The target is a TIGR04076 family protein.

Target sequence: MEKLIAKVVEIRGKCPVFKLGDKIVIEGPKVILEETDAICTHAFASLLPYIVALRKGLKPYELGLGRGEKAYIQCLDPGPPYTEGGTVIFEITVIRDEAEKSLEGSQGSNQRSRYRSGSS

Starting binder sequence: GIRQLARTAVEPDFRIIRAIGGDAEIAQEFFQESMELLRNLVENISGDQADEMAEFAALFEEEFPRQFEEFLNQ

Here is the predicted structure of the unmutated complex.
């Protein structure tokens, strides 16, 4: 089961909800509240389309959100002077099981050779 | 408002789906996964956050099919 972690790496202005280093943890269909530091509607709305896409295996560069394995998404709050809140930047990491990782790697099974008709 | 926030959360779904050449089945998967996360979250949080999130979830559920119809007409 894939785990997605959105971690606050930057805050512009004052955010009443998030602090630097706070995280939102998602496993499968659930936000794991025991591992999640804070939630707000604007932040979750900002992340939602990319959570789904990244879990399906889309790369951050395919989404325009980064150049490596990590994606970067800002929340929709534009911050001062337009709001009393702040703009939060999340760094998103997708963590996969080792079995899933092996399937994505070059280690194929012996599927290169197919059975020949002579054996049946 | 929350309605505009829901529209803003749905719009990137269709941009992404279009960019990867996705079809109606992929769009339904995005919708289903999004709704599952939202329902689970609303069920497990409380107070004013829960009320606001529930309103967002309801408006997302309304808005996604509307934008999906536009997507199909392209």
């Amino acid at each position: 089961m894939e785990k997605l972690i959105a971690k606050v790496v930057e805050i512009r202005g004052k955010c009443p909800v998030f602090k630097l280093g706070d995280k939102i943890v998602i496993e499968g269909p659930k936000v794991i509240l025991e591992e999640t530091d804070a939630i707000c509607t604007h932040a979750f709305a900002s992340l939602l389309p990319y959570i789904v896409a990244l879990r399906k295996g889309l790369k951050p560069y395919e989404l325009g959100l980064g150049r490596g394995e990590k994606a970067y998404i800002q929340c929709l709050d534009p911050g001062p002077p337009y709001t009393e809140g702040g703009t939060v930047i999340f760094e998103i990491t997708v963590i996969r099981d080792e079995a899933e990782k092996s399937l994505e790697g070059s280690q194929g099974s012996n599927q290169r050779s197919r059975y020949r008709s002579g054996s049946s | 408002g929350i309605r505009q926030l829901a529209r803003t959360a749905v719009e990137p779904d269709f941009r992404i789906i279009r960019a990867i050449g996705g079809d109606a089945e992929i769009a339904q998967e995005f919708f289903q996964e999004s709704m599952e996360l939202l329902r689970n979250l609303v069920e497990n949080i409380s107070g004013d956050q829960a009320d606001e999130m529930a309103e967002f979830a309801a408006l997302f559920e309304e808005e996604f099919p509307r934008q999906f119809e536009e997507f199909l007409n392209q």

All structures and binding effects described here are inferred by computation, not observed in experiments.

## Variant 1

What does N40H, in the binder's second helix, do?

Result: The substitution is predicted to boost binding. Binder Asn40 rests against target Lys30; histidine keeps that contact, reaches target Val31 and hydrogen-bonds to its backbone, which may explain the gain. This variant becomes the parent, the design on which further substitutions are made.

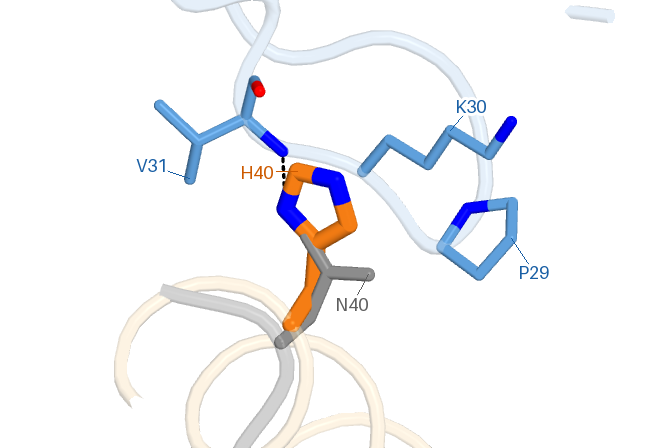
N40H beside target Pro29, Lys30 and Val31, with the old side chain gray, the new one orange and target residues blue. These views use one predicted model apiece and draw its polar contacts as dashes; the description keeps to bonds found in a majority of the models.

## Variant 2

How does G21E in a loop fare alongside F30L, E36A and L37I in helix 2?

Result: Predicted binding is greatly diminished, so the parent stays. Binder Phe30 spans target Val52, Ala53 and Lys56, whereas leucine reaches only Val52. Binder Ala36 just grazes target Pro29, and Ile37 trades target Lys30 for Leu48. Lost packing is a plausible cause, though no single substitution can be blamed.

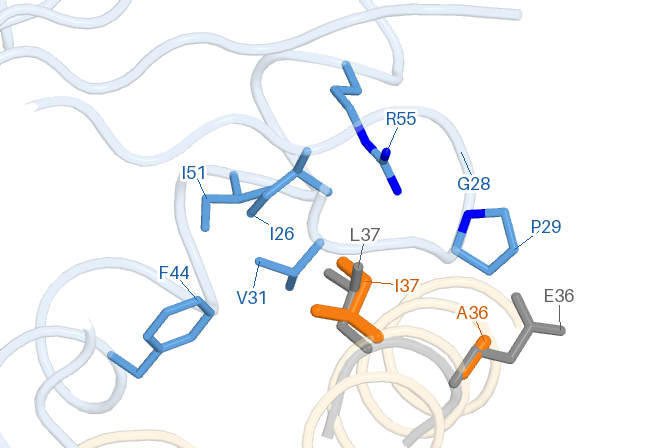
L37I and E36A near target Pro29, Val31 and Phe44.

## Variant 3

What follows from R18Y, E36A, L38Q and F60M, spread over all three helices?

Result: The set is expected to diminish binding sharply and is dropped. The parent's Leu38 lies against target Phe44 and Leu48, and its Phe60 also meets Leu48. Polar glutamine may suit this greasy patch poorly, but the variant cannot be placed reliably on the target.

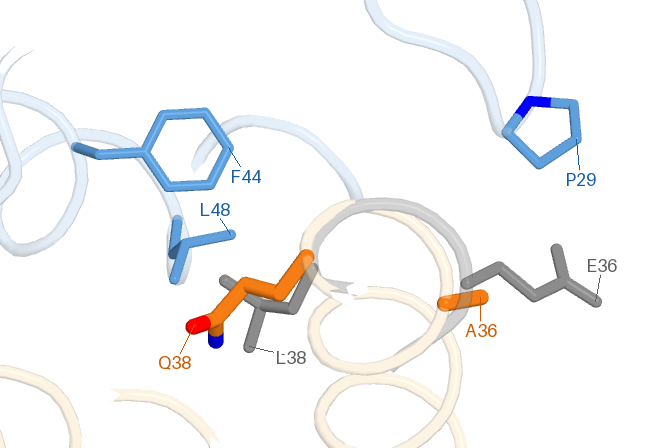
L38Q and E36A with target Pro29, Phe44 and Leu48.

## Variant 4

What is the effect of F56A in helix 3?

Result: This substitution alone greatly diminishes predicted binding and is discarded. Binder Phe56 covers target Thr41 and Ala45. The variant's position is uncertain, but alanine's methyl group probably cannot fill the space the ring leaves.

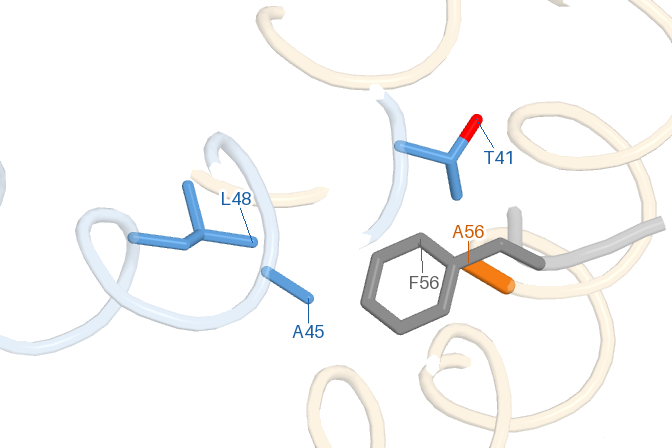
F56A laid onto the parent's pose, by target Thr41, Ala45 and Leu48.

## Variant 5

Does E33D, which shortens an acidic side chain in helix 2, matter?

Result: Modelled binding is diminished, and the parent stands. Either binder residue touches target Val52 and forms salt bridges with target Arg55 and Lys56, so the contacts do not explain the loss.

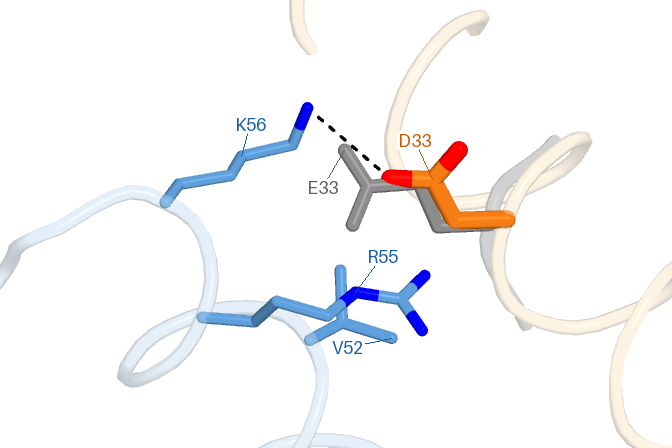
E33D facing target Val52, Arg55 and Lys56.

## Variant 6

What happens with T8N and I16Y in helix 1, plus E29P and L41K in helix 2?

Result: Together they are predicted to diminish binding severely, and none is kept. In the parent, Leu41 sits among target Val31, Ile39 and Phe44, and Glu29 pairs with target Lys56. Lysine could bury a charge, while proline removes the salt bridge and may distort the helix. Without a dependable model of the complex, both ideas are tentative.

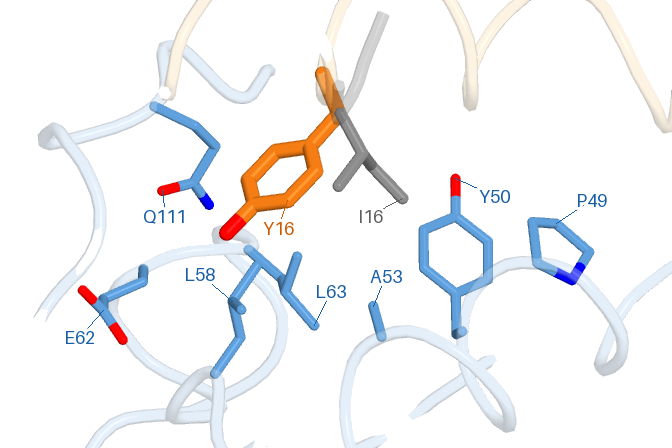
I16Y laid onto the parent's pose, near target Tyr50, Ala53 and Leu63.

## Variant 7

How does helix 2 respond to L37W?

Result: Computed binding is much diminished, so leucine stays. Binder Leu37 lies against target Pro29 and Lys30. Tryptophan may be too bulky here, although its contacts cannot be assigned with confidence.

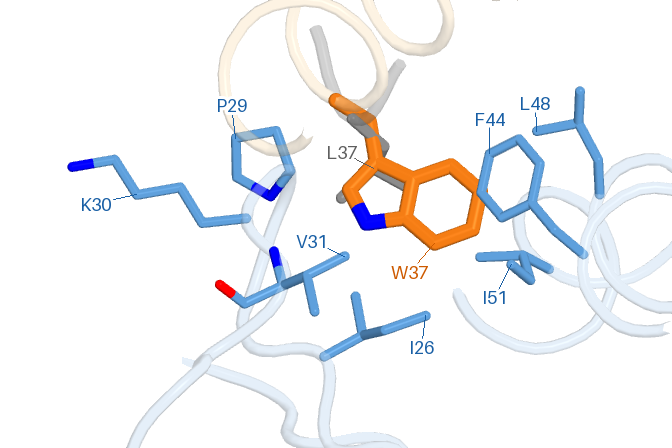
L37W among target Pro29, Lys30, Phe44 and Leu48.

## Variant 8

What comes of E33D, H40N and N44Q in helix 2, with P65A in helix 3?

Result: The combination boosts predicted binding and becomes the parent. Binder Asn44 only brushes target Leu33, but the longer Gln44 settles against it and hydrogen-bonds to the target's Val31 backbone, as His40 did. The restored Asn40 bonds to the target's Pro29 backbone. Binder Asp33 keeps the salt bridge to target Lys56 but loses Arg55, and Ala65 makes no lasting contact. Since E33D alone was unfavorable, the gain probably depends on its companions.

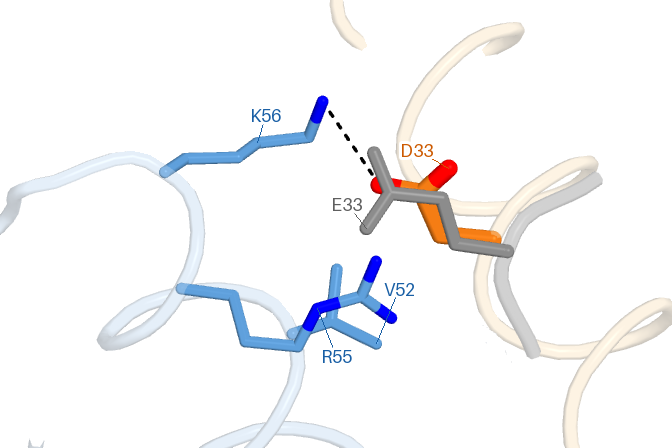
E33D beside target Val52, Arg55 and Lys56.

## Variant 9

What does A19Q do in helix 1?

Result: Predicted binding is essentially unchanged, and the parent is retained. Binder Ala19 has no persistent partner, while glutamine hydrogen-bonds to the backbone of target Glu62. The new bond may merely replace one with water.

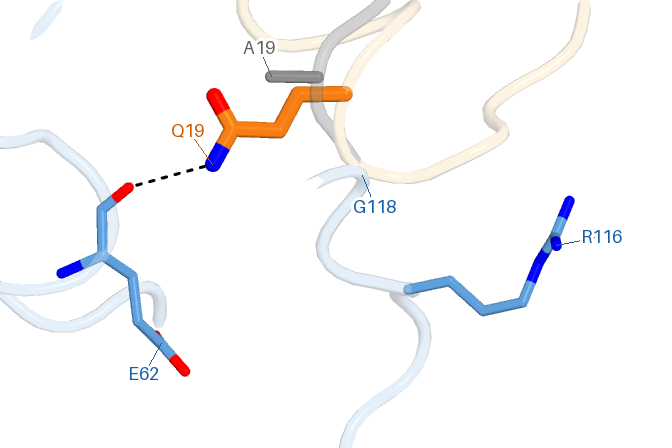
A19Q near target Glu62 and Arg116.

## Variant 10

What if helix 1 takes T8P, P12A and A19Q together?

Result: A boost in binding is predicted, and all three pass into the new parent. Binder position 8 loses its faint contact with target Leu76, Ala12 meets target Pro49 as proline did, and Gln19 skims target Glu62. Binder Ile2 now engages target Thr41 and His42, with a hydrogen bond from its backbone to His42. Moving the proline earlier may reshape the start of the helix, though neither half of that move is tested alone.

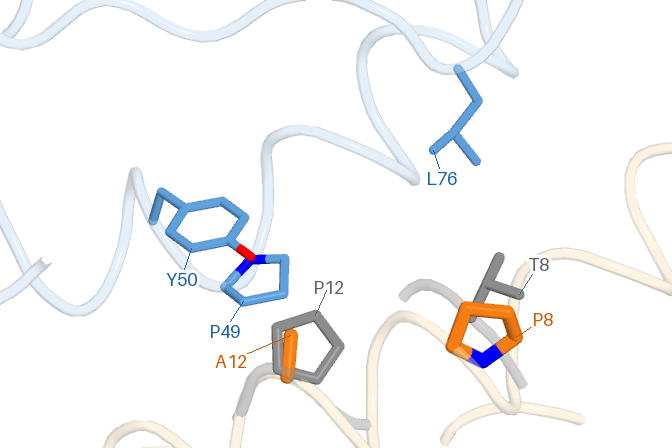
P12A and T8P with target Pro49, Tyr50 and Leu76.

## Variant 11

Does adding a hydroxyl to helix 1 through A12S make a difference?

Result: Modelled binding holds steady, so Ala12 remains. Serine preserves the contact with target Pro49 and adds a hydrogen bond to target Tyr50, perhaps offset by its weaker preference for helices.

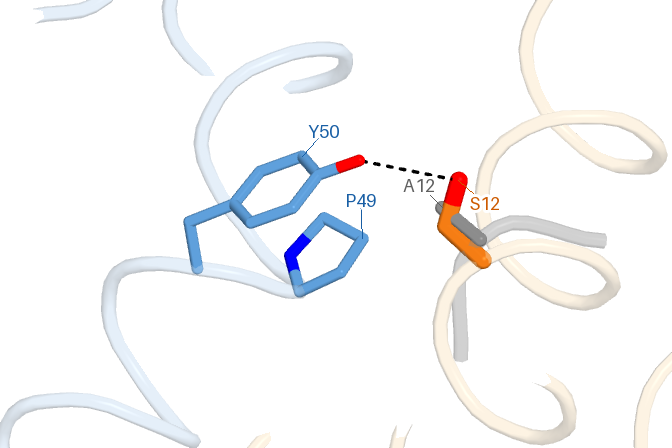
A12S beside target Pro49 and Tyr50.

## Variant 12

How does Q49F in helix 3 fare?

Result: Binding is expected to stay about level, and the substitution is not adopted. Binder Gln49 touches target Thr41 and hydrogen-bonds to the target's Ile39 backbone; phenylalanine instead leans on target Ile39 and Cys40. Elsewhere, binder Ile2 loses its hold while Leu5, Leu41 and Gln44 gain contacts, so the changes may cancel.

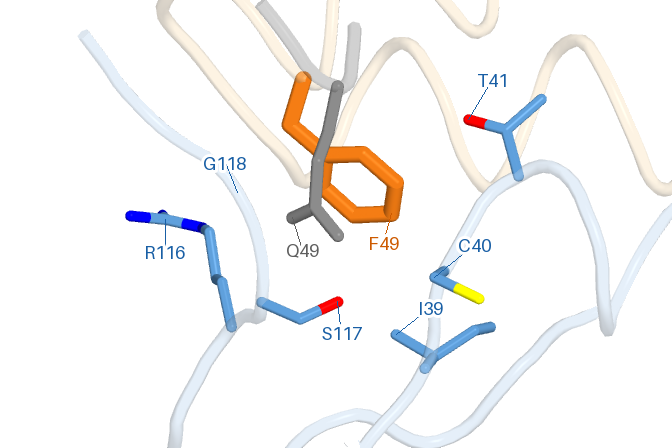
Q49F near target Ile39, Cys40 and Thr41.

## Variant 13

What do I2S, I20Y, D33F and F56K do across the three helices?

Result: They strongly diminish predicted binding and are set aside. No trustworthy arrangement of the complex emerges. In the parent, all four positions touch the target, including Asp33 at target Lys56 and Phe56 at target Ala45. Losing that ring echoes F56A, but the other substitutions may contribute too.

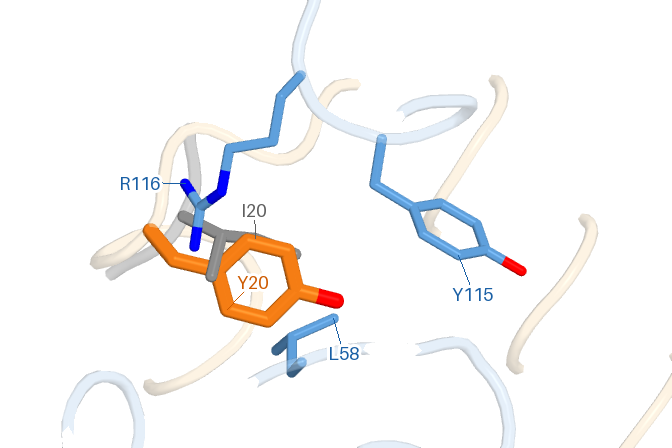
I20Y laid onto the parent's pose, by target Leu58, Tyr115 and Arg116.

## Variant 14

What is the effect of R15Y in helix 1?

Result: Little changes in computed binding, and the parent stays. Binder Arg15 hydrogen-bonds to target Tyr50, whereas tyrosine finds no stable partner. That bond appears to contribute little.

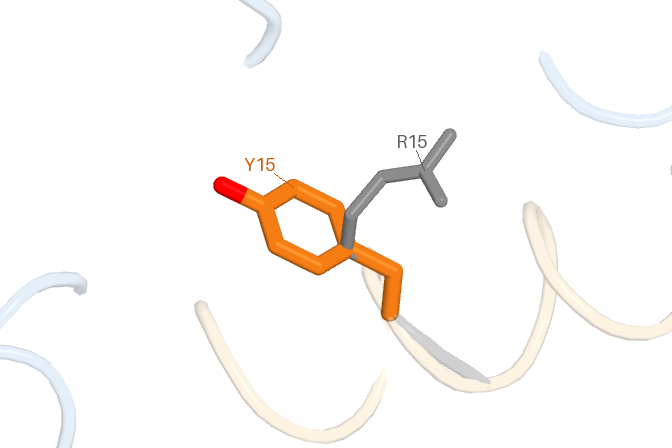
R15Y with the parent laid onto the variant's pose and no target residue near enough to draw.

## Variant 15

How does I16F in helix 1 combine with L37V, N40E and L41M in helix 2?

Result: Binding is predicted to diminish greatly, and the set is dropped. Binder Phe16 keeps isoleucine's partners, and Val37 and Met41 even add contacts, but Glu40 loses the hydrogen bond to the target's Pro29 backbone. Charged glutamate cannot donate that bond, and the reshaped hydrophobic side chains may fit less well. The contacts only partly explain so large a loss.

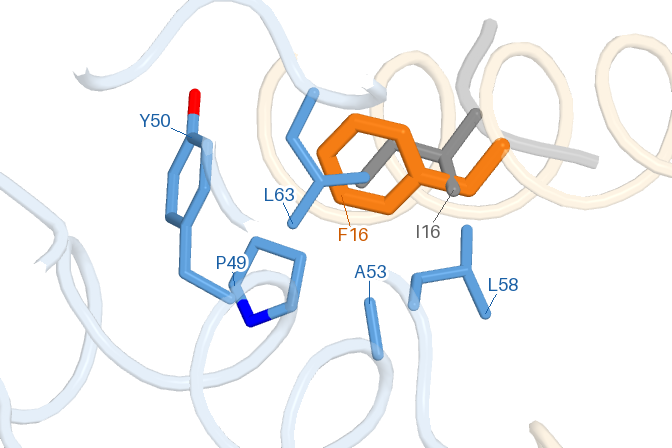
I16F among target Pro49, Tyr50, Ala53 and Leu63.

## Variant 16

What happens with A9Y, E29L and E52M, one in each helix?

Result: The trio diminishes modelled binding and is not kept. Binder position 9 moves from target Pro49 to Ala45, Ser46 and Leu76. Binder Leu29 and Met52 still touch the target, but give up the salt bridge to its Lys56 and hydrogen bonds to its Tyr115 and Thr41. Binder Ile2 also leaves target His42. The new packing may not repay these losses.

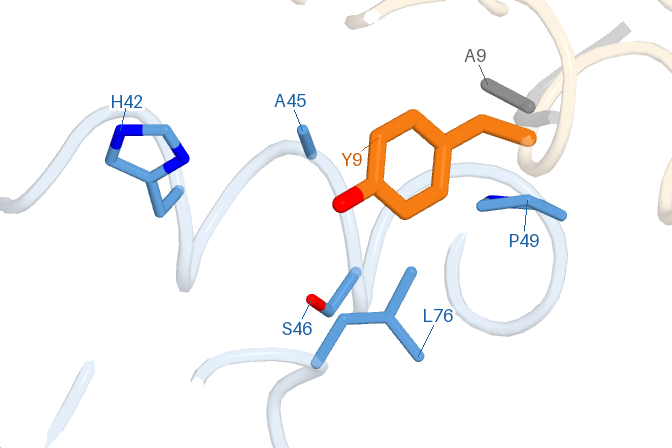
A9Y near target Ala45, Ser46, Pro49 and Leu76.

## Variant 17

What follows from I20W in helix 1, with M53R and F56Y in helix 3?

Result: Predicted binding is heavily diminished, leaving the parent in place. Binder Trp20 keeps target Leu58 but exchanges Tyr115 and Arg116 for Lys56. Binder Arg53 still meets target Thr41, and Tyr56 touches both Thr41 and Ala45. Burying a charge and a hydroxyl there may be costly, though the effects cannot be separated.

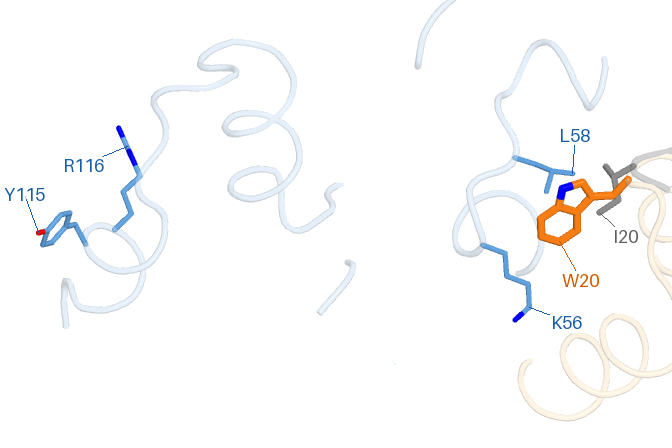
I20W with target Lys56, Leu58, Tyr115 and Arg116.

## Variant 18

What does I16Y do on its own in helix 1?

Result: It is expected to diminish binding, so isoleucine stays. Tyrosine retains target Tyr50, Ala53 and Leu63 but loses Pro49. A compact, branched side chain seems to suit this mostly nonpolar surface better than a ring.

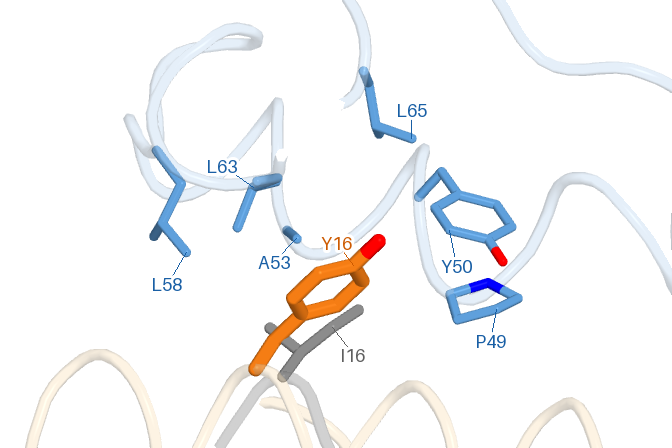
I16Y beside target Pro49, Tyr50, Ala53 and Leu63.

## What the predictions favor

The best design overall is variant 10, with predicted binding far above the start and a confidently modelled interface. It carries T8P, P12A, A19Q, E33D, N44Q and P65A, while position 40 is back to asparagine.

Final binder sequence: GIRQLARPAVEADFRIIRQIGGDAEIAQEFFQDSMELLRNLVEQISGDQADEMAEFAALFEEEFARQFEEFLNQ

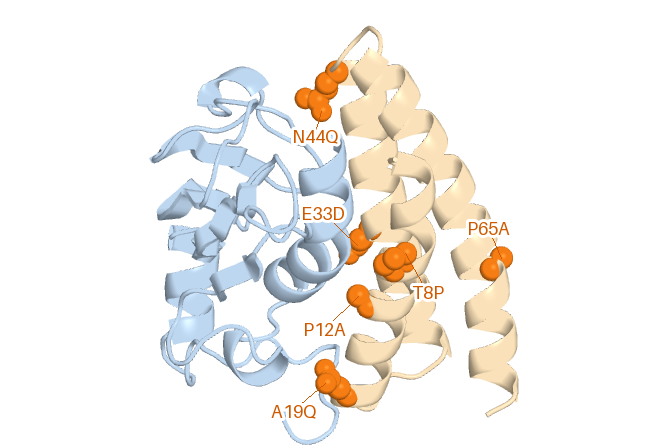
The whole final complex, with the target pale blue, the binder pale orange and side chains that differ from the start as orange spheres.

The predictions favor a closely fitted hydrophobic face. Single substitutions support binder Phe56 against target Ala45, Leu37 by target Pro29 and Leu48, and Ile16 by target Pro49 and Tyr50. Binder Ile20, Phe30, Leu38 and Leu41 extend that face, though their evidence comes from grouped substitutions.

Around it, the favored design has hydrogen-bond donors at binder positions 40 and 44 for the target's Pro29 and Val31 backbone, acids at 29 and 33 for target Lys56, and proline at 8 rather than 12. Binder positions 12, 15, 19 and 49 tolerate some change, but extra hydrogen bonds from 12 or 19 bring no predicted gain alone. The predictions argue against removing the ring at 56 or putting large aromatics at 16 and 37 and, less directly, against polar or charged side chains within the hydrophobic face.